# An antibody Fv against a Methylobacterium DUF6894 protein

This site asks a binder to cover exposed nonpolar side chains on β-strands while accommodating the polar and basic residues around them. Shielding the former from water is generally favorable, but stripping water from the latter is costly unless they gain a partner. The target is a DUF6894 family protein from an unclassified Methylobacterium. All structures and outcomes here are computed, and none has been measured.

Target sequence: MSERFYFDLTNGLSTISDEVGVSAIDLDDAIRQAGEALAEMREDNELANDADQWMMIIRNASGKTVRVLPVIPRDPAAAMAS

Starting Fv: VH: EVKLLESGPGLVQPSQTLSLTCTVSGFSLTDYGVSWVRQPPGKGLEWIAAIYLVGVEYYNSALKSRLSINRDTSKSQVFLKMNSLQTEDTAIYFCTRVEFELNKVYWGPGTMVTVSS VL: DIQMTQSPPSLSASLGDKVTITCQASQDIDDNLAWYQQKPGKAPRQLIRYASILSLGTPSRFSGSGSGRDFSFSISNVASEDIASYYCLQDDLKLTFGAGTKLEIK

Backbone model:
Amino acid sequence: MSERFYFDLTNGLSTISDEVGVSAIDLDDAIRQAGEALAEMREDNELANDADQWMMIIRNASGKTVRVLPVIPRDPAAAMAS
Amino acid sequence: EVKLLESGPGLVQPSQTLSLTCTVSGFSLTDYGVSWVRQPPGKGLEWIAAIYLVGVEYYNSALKSRLSINRDTSKSQVFLKMNSLQTEDTAIYFCTRVEFELNKVYWGPGTMVTVSS
Amino acid sequence: DIQMTQSPPSLSASLGDKVTITCQASQDIDDNLAWYQQKPGKAPRQLIRYASILSLGTPSRFSGSGSGRDFSFSISNVASEDIASYYCLQDDLKLTFGAGTKLEIK
């Protein structure tokens, strides 16, 4: 049985609410889908210049925050370069 | 081991600005939010402010005009400033790590701030 | 901001009693409520999360119930180590505490 999760974006001043959501098996699956959505936004150049000031709020079907993620993830390539 | 430790001035005078530091260890501020909570002597707990990933800030609406929260992730420190102190701001100030899914909650031991002339 | 109305402000109980504390939220918060215990001179400790789920290390004599706006917290078989203040907390990105309930053993 899948569960619905919602992916809001915020910088603390403005919030873009997700009214549609996604179906996911569990929270781990919702986090994976969120990461894919953010990756697509980066590949399509849909991120604003201030994207590093934004985070994604993952809410469950009850509206409760279950995870926050940075819109710009920490760069694993920088960790490897060191 | 996750630890949080508050530090502050102890005694301050009315109208001055309070500056508090929460020093954390065992986790990164890039991964977790931190809240400040205060407790006046003999009274209940009052949430003050929080700072989350990428620096997103939230404030108690009643106090917001006097508050500023920020952080230095490289030093593992969160800072709280409160302007225009009054005697009613006398309290123990705690910092705590924000938890969404874990059933374990981490608090510092608190630091006492006395506002007195 | 959400308001949390907690009652009673204080309780006096005998060892072995069952006590109940309530919280009412100013708006529907579903099950997004925790219960905290604070002993004198110490930082608060979470006992219950999601209104009814015992946090790690919470004895089974503690329980919570409710959803929406009305919540209850109970201690069965009150023991001397339960002398503390108890707070409900709506915990999301912003936090709201109830005013607290001081439990004393007579």
């Amino acid at each position: 049985m899948s569960e619905r999760f919602y992916f809001d974006l915020t910088n603390g001043l403005s919030t873009i609410s997700d009214e549609v959501g996604v179906s996911a098996i569990d929270l781990d699956d919702a986090i994976r889908q969120a990461g894919e959505a953010l990756a697509e936004m980066r590949e399509d150049n849909e991120l604003a210049n201030d994207a590093d000031q934004w985070m994604m709020i993952i809410r469950n079907a009850s509206g409760k925050t279950v995870r926050v993620l940075p819109v710009i993830p920490r760069d694993p390539a920088a960790a490897m370069a060191s | 081991e996750v630890k949080l430790l508050e530090s502050g001035p102890g005694l301050v005078q009315p109208s001055q600005t309070l500056s508090l530091t929460c020093t954390v260890s065992g986790f990164s501020l890039t991964d977790y939010g931190v809240s400040w909570v205060r407790q006046p002597p003999g009274k209940g707990l009052e949430w003050i402010a929080a700072i989350y990933l990428v620096g997103v800030e939230y404030y108690n609406s009643a106090l917001k005009s006097r508050l500023s929260i920020n952080r230095d992730t490289s030093k593992s420190q969160v800072f709280l400033k409160m302007n225009s102190l009054q005697t009613e701001d006398t309290a123990i100030y705690f910092c705590t790590r924000v938890e969404f899914e874990l059933n374990k909650v981490y608090w510092g031991p608190g630091t006492m701030v006395t506002v007195s002339s | 901001d959400i308001q949390m109305t907690q009652s009673p402000p204080s309780l006096s109980a005998s060892l072995g009693d069952k006590v109940t504390i309530t919280c009412q939220a100013s708006q529907d918060i579903d099950d997004n409520l925790a219960w905290y215990q604070q002993k004198p001179g110490k930082a608060p400790r979470q006992l219950i999360r999601y209104a009814s789920i015992l946090s790690l290390g919470t004895p089974s004599r503690f329980s919570g119930s409710g959803s929406g706006r009305d919540f209850s917290f109970s201690i069965s078989n009150v023991a001397s180590e339960d002398i503390a203040s108890y707070y409900c907390l709506q915990d999301d990105l912003k936090l709201t505490f109830g005013a607290g309930t001081k439990l004393e053993i007579k």

Residues are numbered sequentially along each chain, not by an antibody scheme. At the outset, heavy CDR2 covers target Met55 and Val68 through Pro70, heavy CDR3 lies over target Val66, and heavy CDR1 reaches target Arg74. The light chain meets target Ile57 and the stretch from Ser62 to Thr65. Each variant is made from, and compared with, the best design so far, called the parent sequence.

## The heavy loops and target Arg74

The first variant combines heavy Asp31→Tyr, heavy Val56→Ser and light Asp31→Trp, and is predicted to bind far more weakly. In the parent, heavy Asp31 forms a salt bridge with target Arg74, heavy Val56 rests against target Asn11 and Met55, and light Asp31 has no steady partner. The variant cannot be placed reliably on the target. Losing both a charge pair and nonpolar cover is a plausible cause.

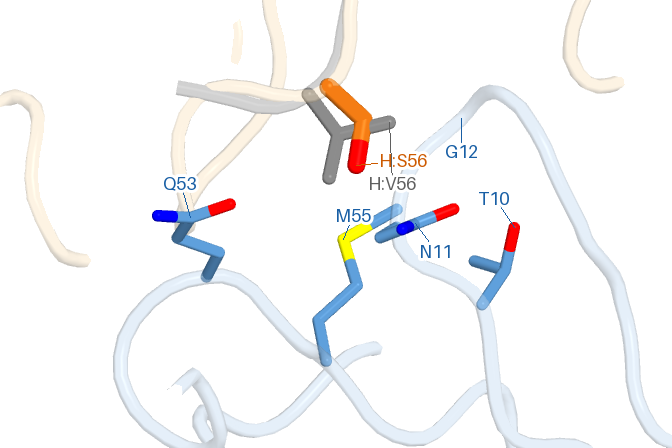
Heavy Val56→Ser is overlaid on the parent pose near target Thr10, Asn11, Gly12, Gln53 and Met55, with the old side chain gray, the new one orange and target residues blue. Each close-up shows one of several predicted models, with close polar atoms joined by dashes; a bond that most other predictions lack is treated as absent in the text.

Heavy Tyr58→Gln, heavy Phe100→Leu and light Asp31→Gly together are expected to reduce affinity sharply. The heavy Phe100 ring spans target Thr65, Val66 and Val68, while heavy Tyr58 only grazes target Thr10, Met55 and Ile57. Leucine may cover that strand less well, but no dependable complex emerges and the mutations cannot be separated.

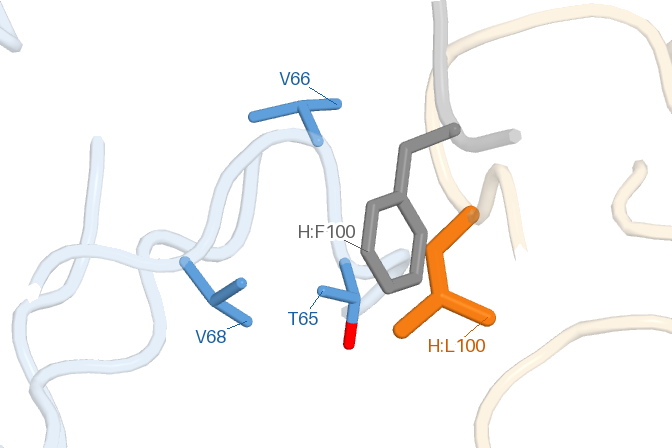
Heavy Phe100→Leu is superposed on the parent pose beside target Thr65, Val66 and Val68.

With heavy Thr30→Asp alone, the Fv is predicted to bind more tightly. Threonine hydrogen-bonds to target Arg74 and lies against it; aspartate keeps the packing and forms a salt bridge. A second carboxylate beside heavy Asp31 probably suits the arginine's positive charge better than a neutral hydroxyl does. This variant becomes the parent sequence.

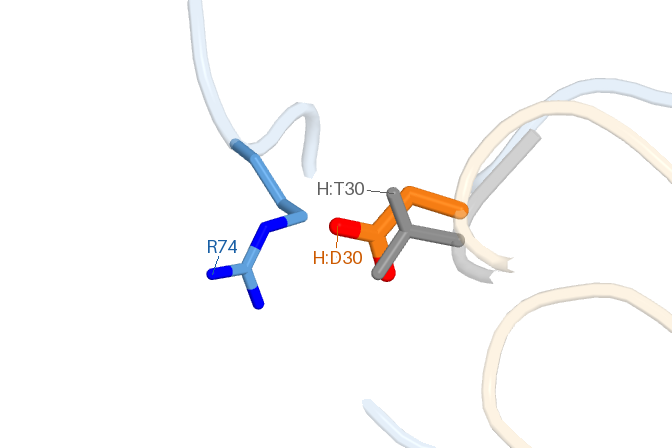
Heavy Thr30→Asp is shown with target Arg74.

## Target Lys64, Thr65 and the neighboring strands

Light Asp92→Thr, in CDR3, scores far below the new parent. The aspartate hydrogen-bonds to target Thr65, whereas the threonine variant has no trustworthy binding mode. Threonine can form hydrogen bonds too, so the carboxylate's reach or charge seems to matter.

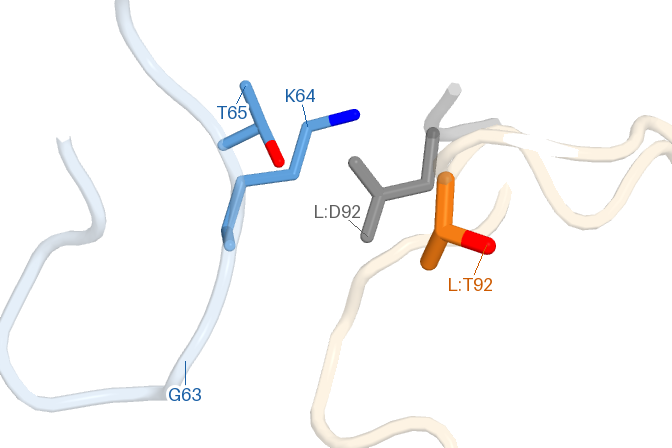
Light Asp92→Thr is laid onto the parent pose near target Gly63, Lys64 and Thr65.

A variant carrying heavy Glu57→Gly, heavy Tyr58→His and light Tyr50→Phe is expected to be a much weaker binder. Of the original residues, only light Tyr50 has a substantial contact, against target Lys64. The variant's position is uncertain, so a lost hydroxyl near that lysine or a loosened heavy CDR2 can only be guesses.

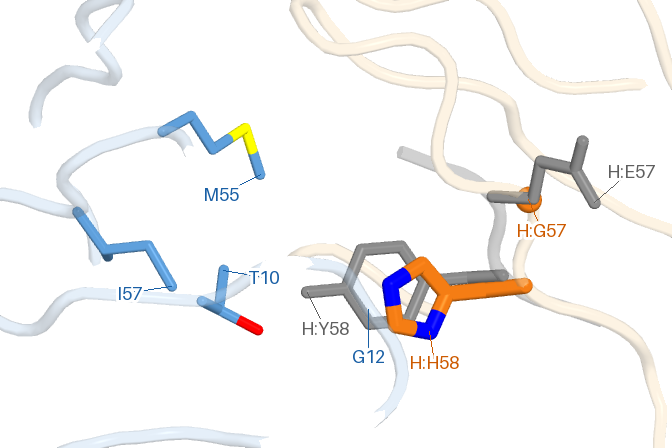
Heavy Tyr58→His and Glu57→Gly are overlaid on the parent pose with target Thr10, Gly12, Met55 and Ile57.

## The nonpolar face around target Met55, Ile57 and Val68

Heavy Leu53→Phe is predicted to bind much more weakly than the parent. Leucine sits on target Val68 and Leu69, and the ring keeps both while reaching Pro70. However, heavy Val54 loses target Gln53 and Trp54, and light Leu93 loses target Thr65. The bulkier side chain appears to gain its contact by unseating other parts of the interface.

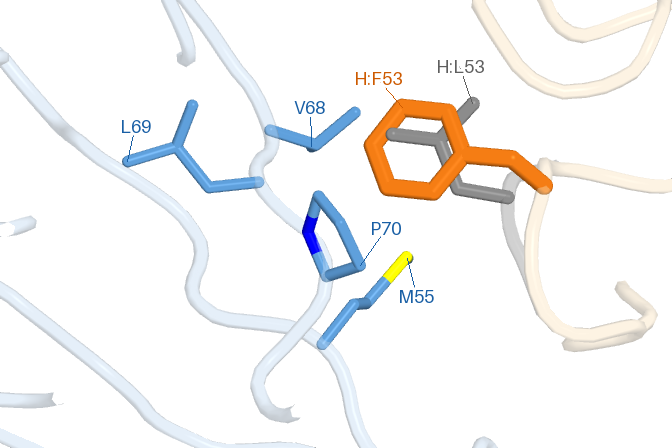
Heavy Leu53→Phe is shown among target Met55, Val68, Leu69 and Pro70.

Combining heavy Tyr58→Ser, heavy Glu101→Gly and light Leu93→His is expected to reduce affinity greatly. In the current parent, heavy Glu101 leans on target Leu27 and light Leu93 covers target Ile57 and Thr65. No reliable complex is obtained, but glycine would give up side-chain packing, and histidine is a polar substitute beside an isoleucine.

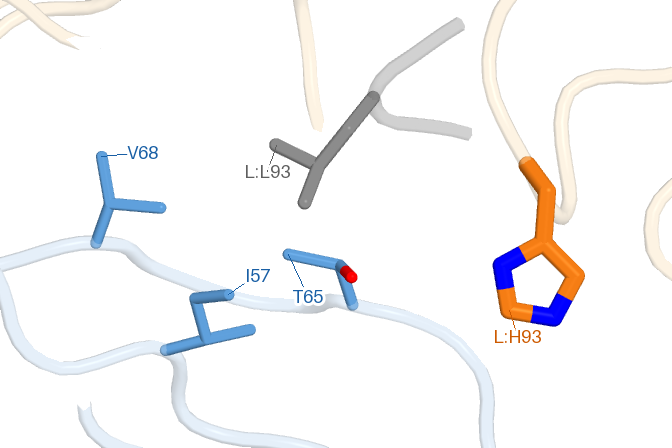
Light Leu93→His is superposed on the parent pose near target Ile57, Thr65 and Val68.

Heavy Tyr32→Phe, heavy Leu53→Ile and light Asn32→Asp together are expected to enhance affinity. Heavy Ile53 retains target Val68 and Leu69 and adds Met55 and Pro70, changing shape without adding bulk. Light Asp32 stays against target Lys64, as the asparagine does, and gains a salt bridge to it. Heavy position 32 makes no steady contact either way. Packing, charge or both could explain the gain, and all three mutations enter the parent sequence.

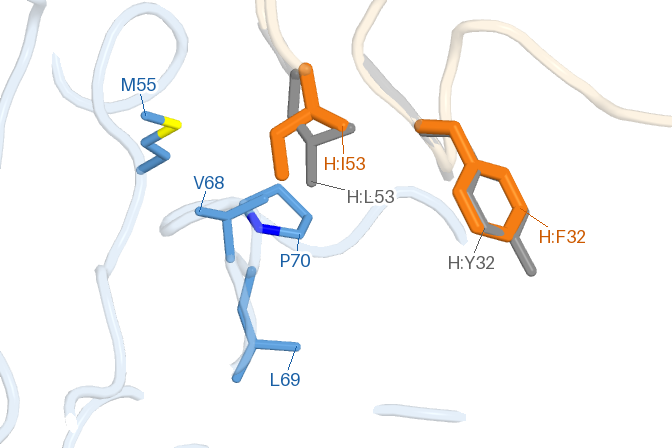
Heavy Leu53→Ile and Tyr32→Phe are shown with target Met55, Val68, Leu69 and Pro70.

The pairing of heavy Glu57→Asn with light Leu93→Ser scores far below this parent. Heavy Glu57 merely brushes target Gly12, whereas light Leu93 lies against target Ile57. The variant has no well-defined placement, but trading that leucine for a small polar residue is the likelier problem.

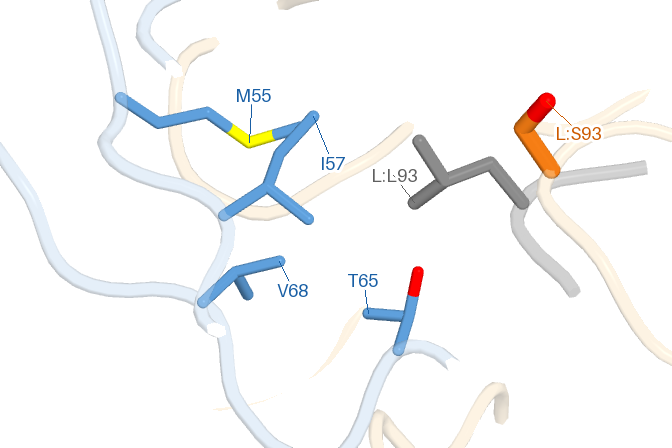
Light Leu93→Ser is laid onto the parent pose beside target Met55, Ile57, Thr65 and Val68.

## Light CDR1 and the CDR3 loops

With light Asp30→Leu and light Asp92→Gln, the Fv is expected to be a far weaker binder. Light Asp30 hydrogen-bonds to target Ser62, which leucine's side chain cannot do; it touches target Gly63 instead. Light Asp92 hydrogen-bonds to target Thr65, including its backbone, while glutamine finds no steady partner. Heavy Val54 also loses target Trp54. The aspartates seem to anchor this edge of the site.

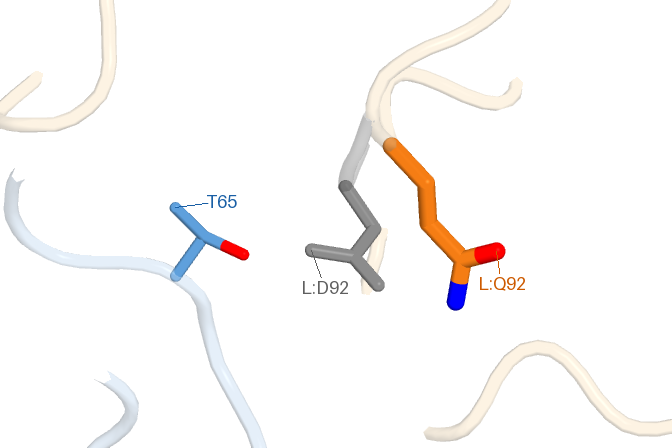
Light Asp92→Gln is shown with target Thr65.

Heavy Glu101→Ile plus light Leu93→Gly is predicted to bind much more weakly. The parent residues contact target Leu27 and Ile57, respectively, and the variant cannot be positioned with confidence. Glycine would leave target Ile57 less covered, though losing the glutamate may also count.

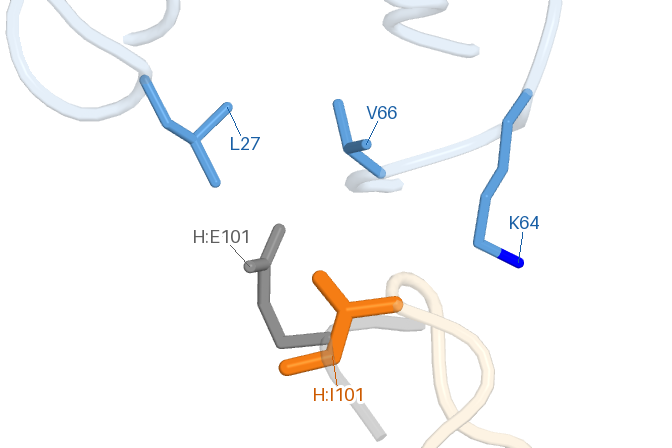
Heavy Glu101→Ile is overlaid on the parent pose near target Leu27, Lys64 and Val66.

The reversion heavy Ile53→Leu, made with light Asp30→Thr and light Leu93→His, scores far below the parent. These positions meet the target's Met55 and Val68 patch, Ser62 and Ile57, respectively, and their new contacts are unresolved. Since earlier parents accommodate heavy Leu53, suspicion falls mainly on the light-chain mutations.

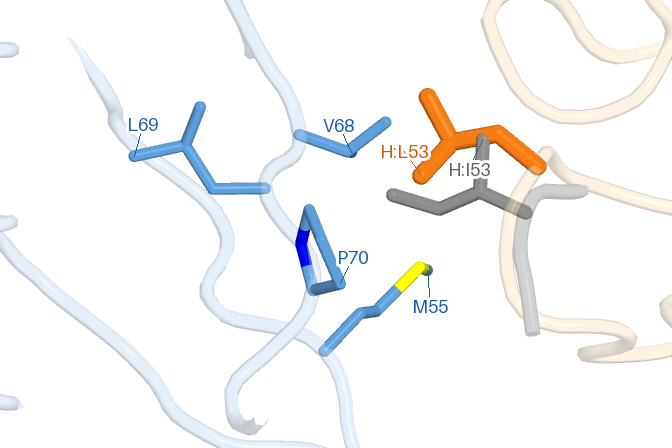
Heavy Ile53→Leu is superposed on the parent pose among target Met55, Val68, Leu69 and Pro70.

## Charged side chains across the interface

Heavy Tyr52→Asp with heavy Glu101→Asp is expected to reduce affinity steeply. The tyrosine rests on target Met55 and the glutamate reaches target Leu27. No credible arrangement is found for the variant, but a charge is a poor chemical match for methionine, and the shorter acid at heavy 101 may fall short of its partner.

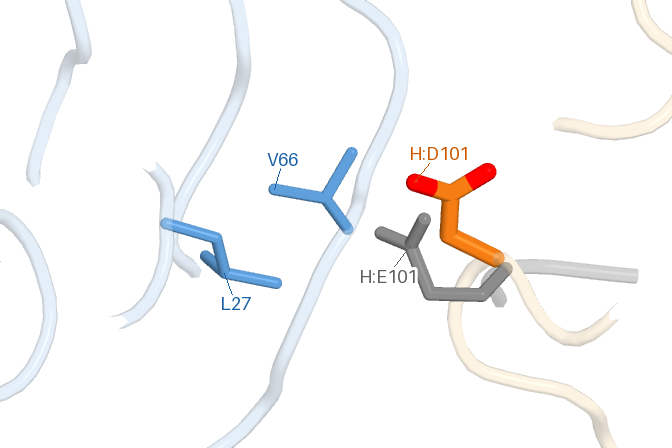
Heavy Glu101→Asp is laid onto the parent pose with target Leu27 and Val66.

When heavy Glu101→Asp is paired instead with heavy Asp31→Asn, the variant is predicted to bind far more weakly. Its binding mode is uncertain, but asparagine lacks the charge for the parent's salt bridge to target Arg74. Either that loss or the shortened glutamate could be responsible, conservative as both look.

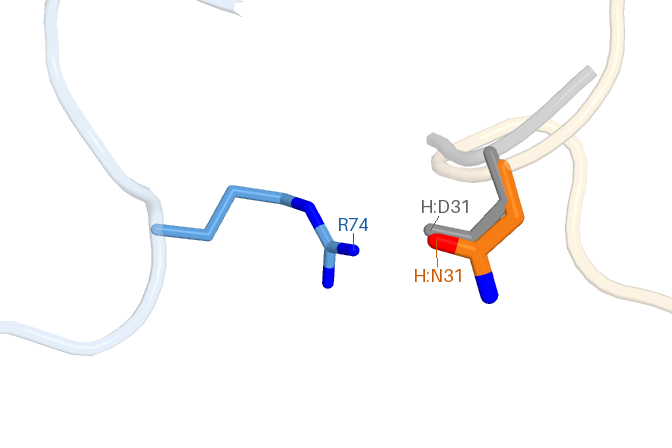
Heavy Asp31→Asn is overlaid on the parent pose beside target Arg74.

Heavy Glu57→Lys with light Asp91→Ala is expected to be a stronger binder, and both mutations are kept. Heavy position 57 only skims target Gly12 before and after. Light Ala91 gives up the aspartate's salt bridge and backbone hydrogen bond with target Lys64, and heavy Phe100 loses target Val68. The contacts do not explain this gain.

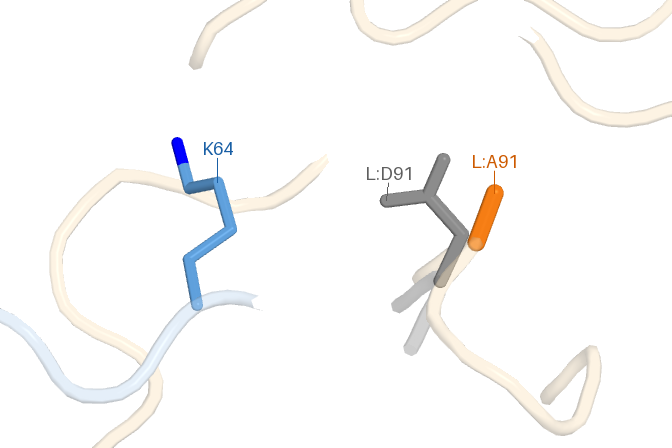
Light Asp91→Ala is shown with target Lys64.

## The whole interface

That last variant is the best overall, with a confidently modelled interface, and is predicted to bind far more tightly than the starting Fv. It carries heavy Thr30→Asp, Tyr32→Phe, Leu53→Ile and Glu57→Lys, with light Asn32→Asp and Asp91→Ala.

Final Fv: VH: EVKLLESGPGLVQPSQTLSLTCTVSGFSLDDFGVSWVRQPPGKGLEWIAAIYIVGVKYYNSALKSRLSINRDTSKSQVFLKMNSLQTEDTAIYFCTRVEFELNKVYWGPGTMVTVSS VL: DIQMTQSPPSLSASLGDKVTITCQASQDIDDDLAWYQQKPGKAPRQLIRYASILSLGTPSRFSGSGSGRDFSFSISNVASEDIASYYCLQADLKLTFGAGTKLEIK

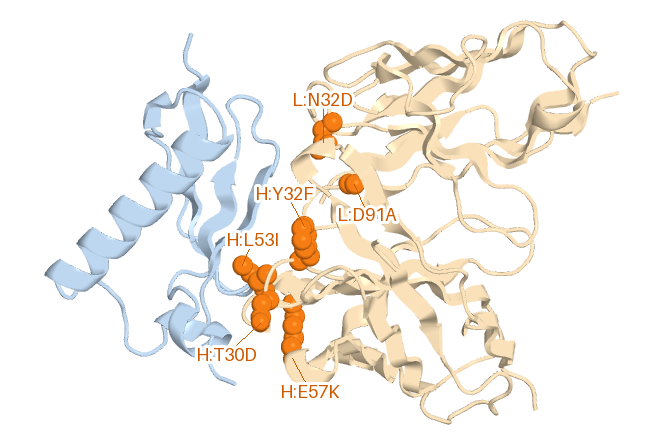
The final complex has the target in pale blue and the binder in pale orange, with side chains that differ from the start as orange spheres.

The predictions favor closely fitted nonpolar cover for the strands. Heavy Tyr52, Ile53, Val54 and Val56 surround target Met55, heavy Phe100 lies on target Thr65 and Val66, and light Leu93 covers target Ile57.

Around this core they favor well-placed acids: heavy Asp30 and probably Asp31 near target Arg74, light Asp30 at target Ser62, light Asp32 alongside light Tyr50 at target Lys64, and light Asp92 at target Thr65. Heavy Glu101 touches target Leu27 and, in the final model, forms a salt bridge with target Arg67. The earlier bridges to target Arg74 and Lys64 are absent there, so nearby negative charge may matter more than any fixed pair.

Single mutations argue most directly for aspartate at heavy 30, and against phenylalanine at heavy 53 or threonine at light 92. With less certainty, the combined mutations argue against small or polar replacements in the nonpolar core, especially at light 93, and against shortening or neutralizing heavy Glu101.